Mutational analysis of an antibody Fv against succinate dehydrogenase assembly factor 2

The target is succinate dehydrogenase assembly factor 2 from Thiomicrospira.

Target sequence: MKNHQAWLNPIRIAARRGNLEAELLLDAYIDKVLSQQNNPELISQFTQLLEQDDQTLFDWLMHPDSSPPRFQSLITDIRKTYLTPS

Starting Fv, with VH and VL each numbered sequentially: VH: QVQLVQSGAEVKKPGSSVKVSCKASGGSFSDSNISWVRQAPGQGLEWMGGIMLILDKANYAQKFQGRVTITADESTSTAYMELSSLRSEDTAVYYCARASEKFNGKAMDVWGKGTTVTVSS VL: QSVLTQPPSVSAAPGQKVTISCSGSSSNIGRDDVSWYQQLPGTAPKLLIYDNKPADSGIPDRFSGSKSGTSATLGITGLQTGDEADYYCGTVDRRTRPLMVFGGGTKLTVL

Predicted complex (target, then binder):
């Protein structure tokens, strides 16, 4: 049984997207990384990422080089978390 | 207009493998999710797996995990599905289908005509 | 055995209305968009409805979709004999792995 952390609920809701690929990437990062740590700077950065509109966020997640430098490391880690088996 | 052209019908013996191809023409390949869906005679649609081309990530239905391999070759705009350890229950029509970004990668808006695979001894 | 449950068959006379139900769960229909596919005899499936709307302008407006809770419905009005087909609902399932799921299909007969 994983930690169920109610404080993540607003983040899970904010991470919902129409696009399948984007949602799968974001859900994996929340479940495997954010739920397993207590780093307020990382949580703040992730929340700032989620403030982007759907098309912008989709484009950055699919093409990390198109993202602003301040998000590139986070986006790379989000992709790695999903694409790397366990 | 995008079309998906599948390879021809196959007759196979139990225990062998089959590899079906699905070539896209008339549109973008790399932004698509390509799914493989089969339909046994008189039965419903069964999703086997797919590949999200933009991420180069294959996903498989649990029922087929370990027996199915889905790949793609962007240079030829072709996706492949290989099913191993065939048995008579694998006799079906195998469809490839595209789910485009227009439908959020979730709905199959273009379908191939199907490839009949018959497994008999 | 299907994750999404549909009635096996429905029938109605030409000109009548019919609905086809699709029951799922909170891990699929309850959080994701629903697709409806038509499969005419001897042909590949065709996308009719995505997210309760016609997939393209060629789909007659007598086909409609709706969704409530964990259930979805395909509505067909003004039935025509050419509507005889198998109809499948489909969606994404976030908890179980097959990821993409179909209902078991509903055979529509037009009398």
């Amino acid at each position: 049984m994983k930690n169920h952390q109610a404080w993540l609920n607003p983040i899970r809701i904010a991470a919902r997207r129409g696009n399948l690929e984007a949602e799968l990437l974001l859900d994996a990062y929340i479940d495997k990384v954010l739920s397993q740590q207590n780093n307020p700077e990382l949580i703040s950065q992730f929340t700032q990422l989620l403030e982007q509109d759907d098309q912008t966020l989709f484009d950055w997640l699919m093409h990390p080089d198109s993202s602003p430098p301040r998000f590139q490391s986070l986006i790379t880690d989000i992709r790695k978390t999903y694409l790397t088996p366990s | 207009q995008v079309q998906l052209v599948q390879s021809g019908a196959e007759v196979k013996k139990p225990g062998s493998s089959v590899k079906v191809s699905c070539k896209a023409s008339g549109g973008s390949f790399s932004d698509s999710n390509i799914s493989w869906v089969r339909q046994a005679p008189g039965q419903g649609l069964e999703w086997m797996g797919g590949i999200m081309l933009i991420l180069d990530k294959a996903n498989y239905a649990q029922k087929f995990q370990g027996r199915v391999t889905i790949t793609a070759d962007e240079s030829t705009s072709t996706a492949y599905m290989e099913l191993s350890s065939l048995r008579s229950e694998d006799t079906a029509v195998y469809y490839c289908a595209r789910a485009s970004e227009k439908f959020n990668g979730k709905a199959m808006d273009v379908w191939g005509k199907g490839t009949t695979v018959t497994v008999s001894s | 055995q299907s994750v999404l449950t549909q009635p096996p068959s429905v029938s109605a006379a030409p000109g009548q209305k019919v609905t086809i139900s699709c029951s799922g769960s909170s891990s699929n229909i309850g959080r994701d968009d629903v697709s409806w596919y038509q499969q005419l005899p001897g042909t590949a499936p065709k996308l009719l409805i995505y997210d309760n709307k016609p997939a393209d302008s060629g789909i007659p407006d007598r086909f409609s979709g709706s969704k409530s809770g964990t259930s979805a419905t395909l509505g067909i009005t003004g039935l025509q004999t050419g509507d005889e087909a198998d109809y499948y609902c489909g969606t994404v399932d976030r908890r179980t792995r097959p990821l993409m799921v179909f209902g078991g299909g509903t055979k529509l007969t037009v009398l």

All structures and outcomes come from computational prediction rather than measurement.

Variant 1. VH Ile54 to Gly removes a side chain lying against target Met62 and His63, and VH Glu101 to Arg reverses a charge beside target Phe58. Relative to the starting design, the pair makes the Fv a better predicted binder, and it becomes the running best. Arg101 keeps the Phe58 contact, hydrogen-bonds to target Asn19 and forms a salt bridge with target Glu21, while VH Lys106 gains one with target Glu23. Gly54 only grazes the target, so charge pairing is the likelier cause, although neither mutation is tested alone.

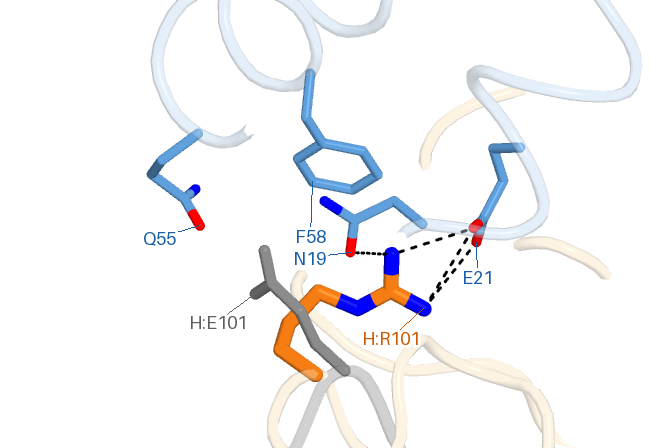
VH Glu101 to Arg near target Asn19, Glu21, Gln55 and Phe58, with the old side chain gray, the new one orange and target residues blue. Here and below, any dashes link polar atoms that lie close in one sampled model; the text follows the consensus of the predictions, so the two can differ.

Variant 2. VH Lys106 to His alters a residue that hydrogen-bonds to the target Gly18 backbone, rests on Leu20 and pairs with Glu23. The bottom line is poorer predicted binding, and Lys106 stays. His106 keeps the first two contacts but loses the salt bridge, probably because it is shorter and mostly uncharged. A new hydrogen bond from VH Arg101 to target Gln55 does not appear to compensate.

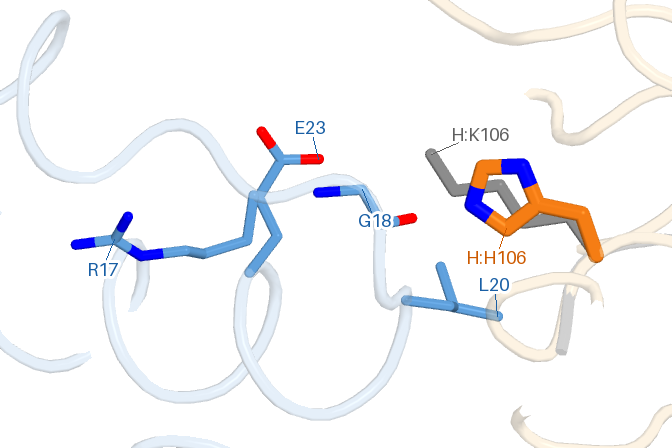
VH Lys106 to His, with target Arg17, Gly18, Leu20 and Glu23.

Variant 3. VH Ala58 to Thr accompanies VL Arg31 to Gly and VL Arg94 to Lys. Ala58 has no stable target contact; both arginines pair with target Asp27, and Arg94 also with Glu23. The predicted call is better, and all three are carried forward. Lys94 keeps the Glu23 bridge, though near the like-charged target Arg16. Gly31 only brushes the target, Thr58 makes no lasting contact, VH Met52 gains target Leu20, and VH Leu55 loses target Tyr82. With both Asp27 bridges gone, the contacts do not readily explain the gain.

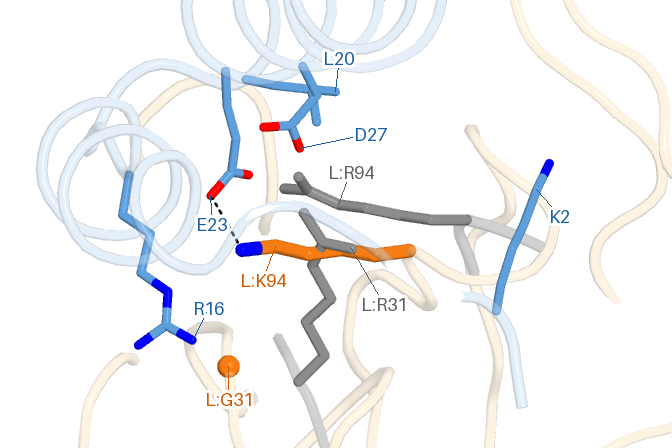
VL Arg94 to Lys and VL Arg31 to Gly, with target Arg16, Glu23 and Asp27.

Variant 4. VH Gly54 to Ser changes a residue grazing target Met62, and VH Arg101 to Met changes the partner of target Glu21 and Phe58. Introducing them lowers predicted affinity, and neither is kept. Ser54 hydrogen-bonds to Glu21 and Met101 still meets Phe58, but the salt bridge disappears, as does the contact of VH Met52 with target Leu20. A neutral hydrogen bond may be a poor substitute for the charge pair.

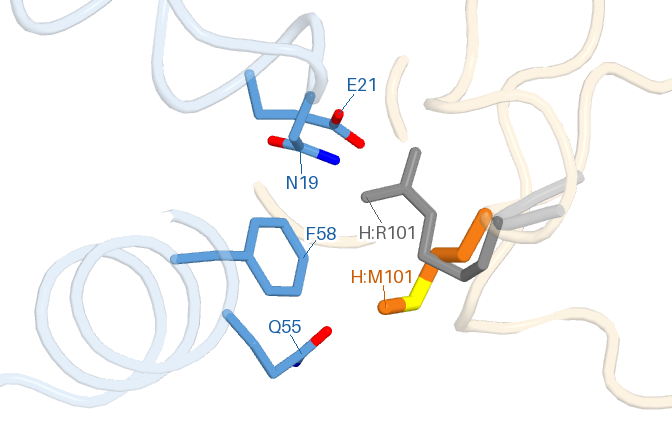
VH Arg101 to Met, with target Asn19, Glu21, Gln55 and Phe58.

Variant 5. The mutations are VH Leu55 to Phe, VH Arg101 to Tyr and VL Gly31 to Tyr. On the target, Leu55 sits against Glu21, Leu25 and Met62, Arg101 engages Glu21 and Phe58, and Gly31 skims Arg16 and Glu23. This variant is expected to bind far less avidly than the running best and is dropped. Phe55 adds target Arg79 and Leu83, Tyr101 meets Phe58 and Met62, and Tyr31 meets Arg16. Loss of the Glu21 salt bridge plausibly outweighs this packing, and the bulky rings may also fit poorly.

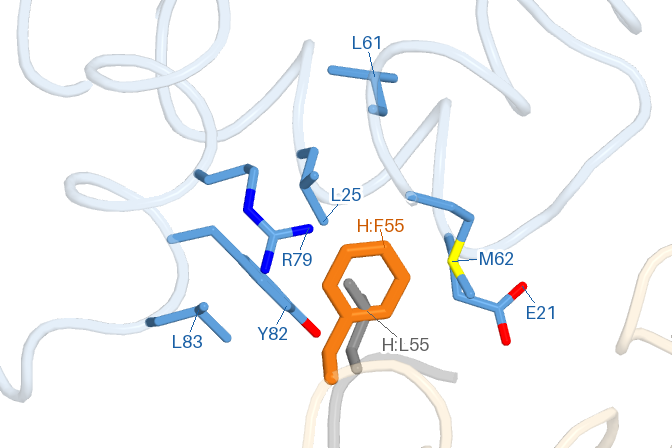
VH Leu55 to Phe, with target Glu21, Leu25, Met62, Arg79 and Leu83.

Variant 6. VH Gly105 to Tyr enlarges a residue lightly touching target Leu20, while VL Pro98 to Leu changes one without a stable contact. Relative to the running best, they make the Fv a much poorer predicted binder and are discarded. Leu98 remains unengaged, but Tyr105 lies against target Glu21 and Phe58, and VH Arg101 switches from Glu21 to target Asp59. VH Met52 and Leu55 lose target Leu20 and Leu25, respectively. The ring may crowd Arg101 away from its partner.

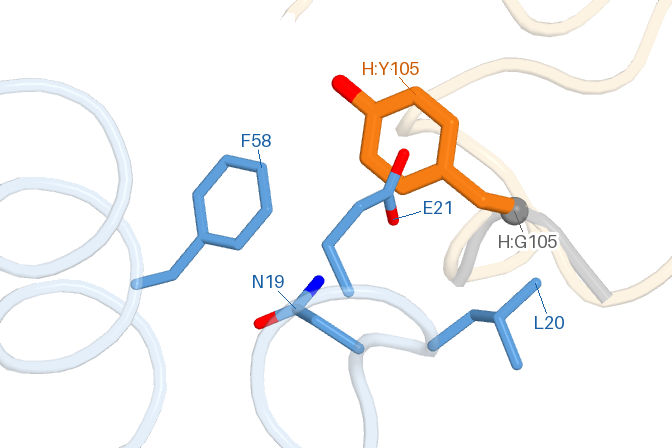
VH Gly105 to Tyr, with target Asn19, Leu20, Glu21 and Phe58.

Variant 7. VH Gly54 to Met adds a side chain in CDR-H2, where glycine scarcely reaches target Met62. The bottom line is improved predicted binding, giving a new running best. Met54 packs against target Phe58 and Met62. Its flexible, nonpolar chain probably covers a hydrophobic patch that glycine leaves open.

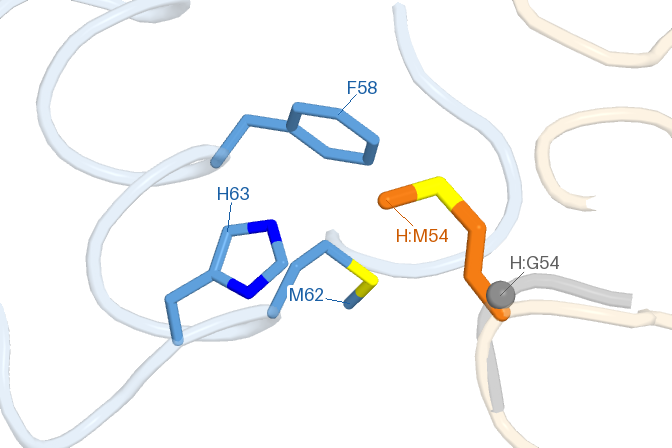
VH Gly54 to Met, with target Phe58, Met62 and His63.

Variant 8. VH Leu55 to Phe comes with VH Gly105 to Glu and VL Asp32 to Arg. Leu55 contacts target Glu21, Leu25 and Met62, Gly105 grazes Leu20, and Asp32 lies near the like-charged Glu23. The predicted call is far worse, and the running best stands. Arg32 pairs with target Glu23 but approaches Arg16, and Glu105 hydrogen-bonds to the target Leu20 backbone but puts an acid beside Glu21. Phe55 reaches target Leu83, while VH Met54, Lys57 and Asn59 lose target Phe58, Leu83 and Tyr82, respectively. Both repulsion and crowding may contribute.

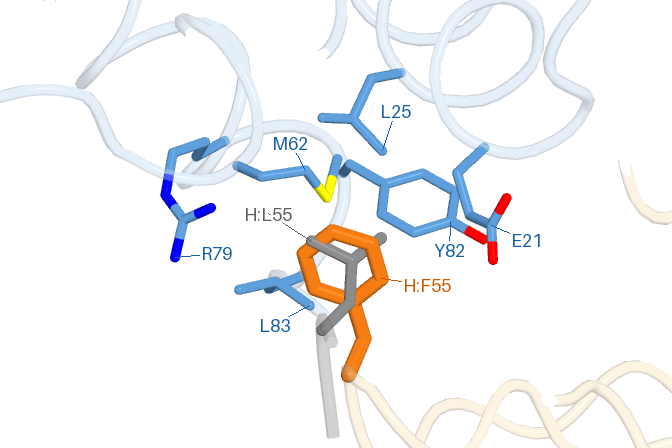
VH Leu55 to Phe, with target Glu21, Leu25, Met62, Tyr82 and Leu83.

Variant 9. VL Met100 to Ala shortens a CDR-L3 residue in marginal contact with target Leu20. Introducing it leaves predicted affinity about the same, and it is not adopted. Ala100 has no stable target contact, suggesting that the methionine's light touch contributes little.

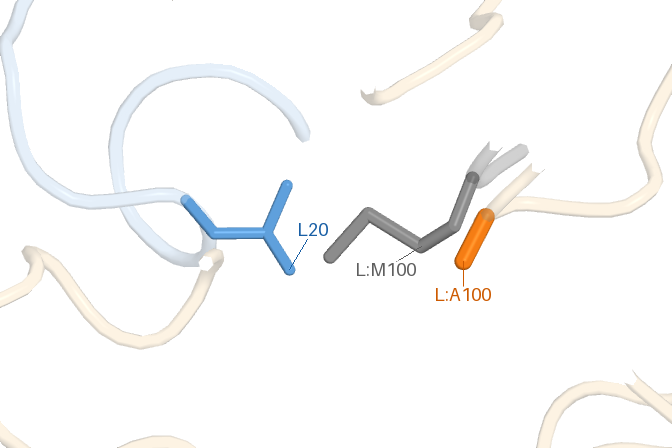
VL Met100 to Ala, with target Leu20.

Variant 10. VH Met108 to Leu changes a CDR-H3 residue with no persistent target contact. The variant is expected to bind about as well as the running best, which is retained. Leu108 is equally unengaged, which probably explains why this conservative exchange is tolerated.

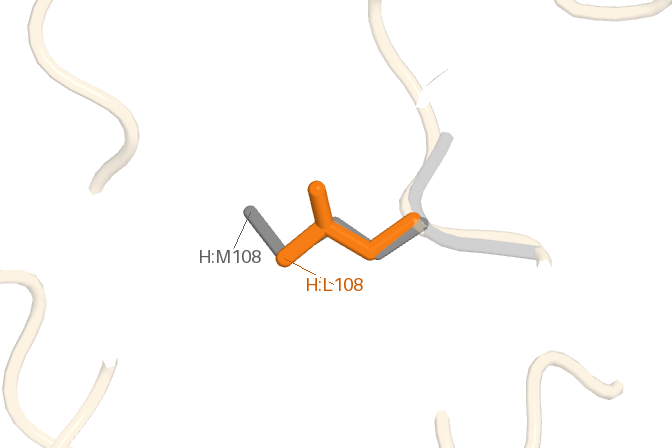
VH Met108 to Leu, with no target residue close enough to draw.

Variant 11. The mutations are VH Leu55 to Lys, VL Asp32 to Glu and VL Leu99 to Val. Leu55 rests on target Glu21, Leu25 and Met62, Asp32 is near Glu23, and Leu99 touches Leu24. Relative to the running best, they make the Fv a far poorer predicted binder and are rejected. Lys55 and Val99 lose their contacts, and Glu32 still faces a like charge. The Fv shifts: VH Leu53 meets target Glu21 and Phe58, VH Asn33 loses its Glu21 hydrogen bond, and VH Met52 leaves target Leu20 and Tyr82. The two leucines may help hold the binding orientation.

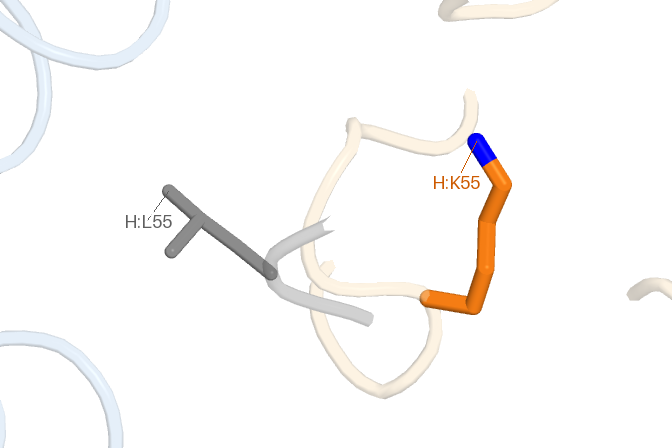
VH Leu55 to Lys, with the old binder overlaid on the new pose and no target residue close enough to draw.

Variant 12. VH Leu55 to Phe changes the residue against target Glu21, Leu25 and Met62, and VH Gly105 to Ile the one skimming Leu20. The bottom line is much poorer predicted binding, so neither is kept. Phe55 extends to target Tyr82 and Leu83, and Ile105 presses on Leu20 and Glu21. VH Lys57 and Lys106 gain hydrogen bonds to the target backbone, but VH Asn33 and Asn59 lose theirs to Glu21 and Tyr82, and Lys57 leaves Leu83. Added bulk at either site may displace these partners.

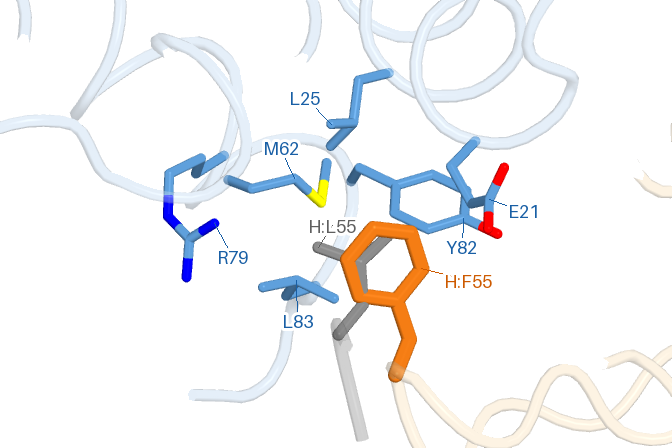
VH Leu55 to Phe, with target Glu21, Leu25, Met62, Tyr82 and Leu83.

Variant 13. VL Asp33 to Gly changes a residue without stable contact, and VL Lys94 to Arg changes a salt-bridge partner of target Glu23. The predicted call is no appreciable difference, and the running best stays. Gly33 remains unengaged, while Arg94 bridges target Glu23 and Asp27 but sits near Arg16. Attraction and repulsion may offset each other, and either basic residue seems acceptable.

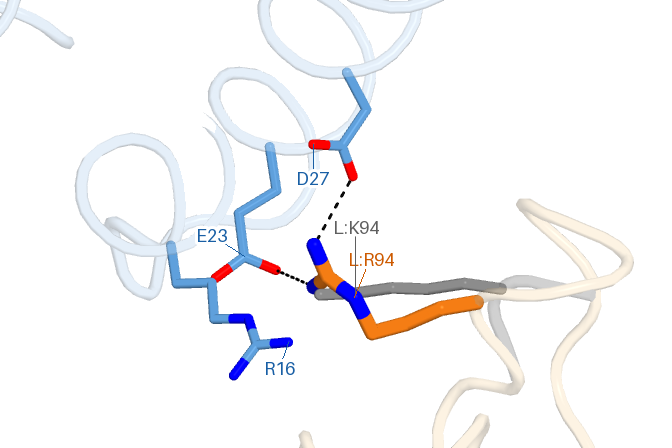
VL Lys94 to Arg, with target Arg16, Glu23 and Asp27.

Variant 14. VL Asp32 to Asn neutralizes the CDR-L1 acid near target Glu23. Introducing it keeps predicted affinity roughly level, and Asp32 is retained. Asn32 replaces the like-charge pairing with a hydrogen bond to Glu23. The contacts do not explain why this brings no gain.

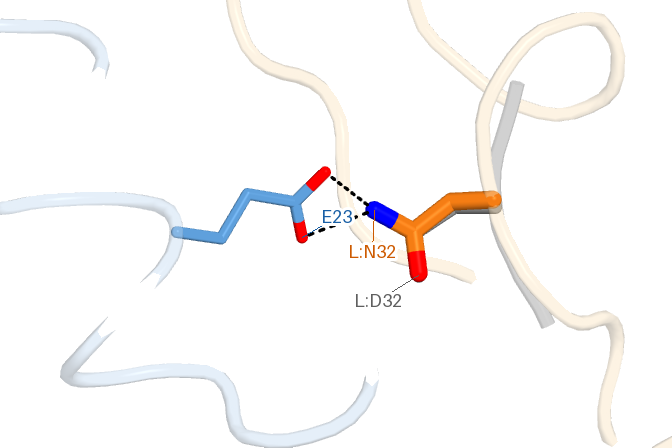
VL Asp32 to Asn, with target Glu23.

Variant 15. Three VH mutations are combined: Asn33 to Thr, Asn104 to Asp and Gly105 to Arg. Asn33 hydrogen-bonds to target Glu21, Asn104 lies on Gly18 and Asn19 and shares a backbone hydrogen bond with Leu20, and Gly105 grazes Leu20. The variant is expected to bind far less avidly than the running best and is dropped. Thr33 loses the hydrogen bond and Asp104 loses Asn19. Arg105 contacts target Asn19 and Leu20 and takes over the Glu21 bridge and Phe58 packing from VH Arg101. It seems largely to replace existing interactions while others are lost.

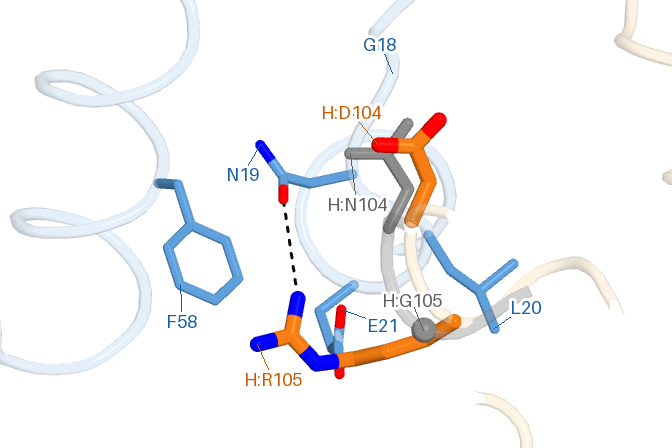
VH Asn104 to Asp and VH Gly105 to Arg, with target Gly18, Asn19, Leu20, Glu21 and Phe58.

The best design overall is variant 7, which has a confidently modelled interface and is predicted to bind far better than the start. It carries VH Ile54 to Met, Ala58 to Thr and Glu101 to Arg, with VL Arg31 to Gly and Arg94 to Lys.

Final sequence: VH: QVQLVQSGAEVKKPGSSVKVSCKASGGSFSDSNISWVRQAPGQGLEWMGGIMLMLDKTNYAQKFQGRVTITADESTSTAYMELSSLRSEDTAVYYCARASRKFNGKAMDVWGKGTTVTVSS VL: QSVLTQPPSVSAAPGQKVTISCSGSSSNIGGDDVSWYQQLPGTAPKLLIYDNKPADSGIPDRFSGSKSGTSATLGITGLQTGDEADYYCGTVDKRTRPLMVFGGGTKLTVL

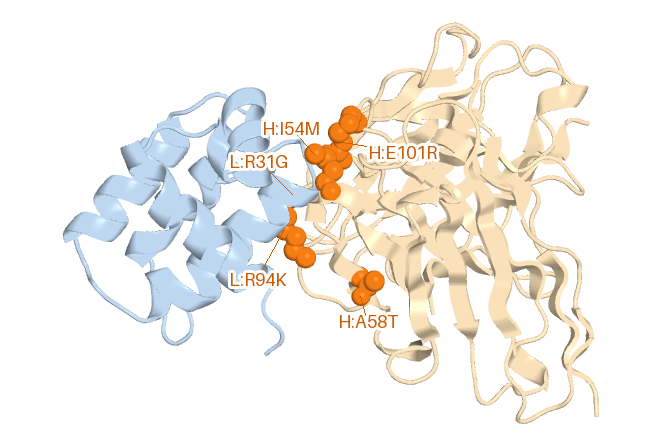
The final complex, with the target pale blue, the binder pale orange and side chains that differ from the start as orange spheres.

The predictions favor long, positive side chains facing two target acids: VH Arg101 at Glu21, and VH Lys106 with Lys or Arg at VL 94 at Glu23. They also favor aliphatic packing: VH Met54 on target Phe58 and Met62, VH Leu55 on Leu25 and Met62, VH Met52 on Leu20, Leu24 and Tyr82, and VL Val92 and Leu99 on Leu20 and Leu24, respectively. Hydrogen bonds from VH Asn33, Asn59 and the Asn104 backbone complete the arrangement.

The predictions disfavor removing the charge at VH 101 or 106, placing Phe or Lys at VH 55, and enlarging VH Gly105, although only the change at 106 is tested alone. Extra contacts appear to be a poor trade when they displace the existing partners of target Glu21.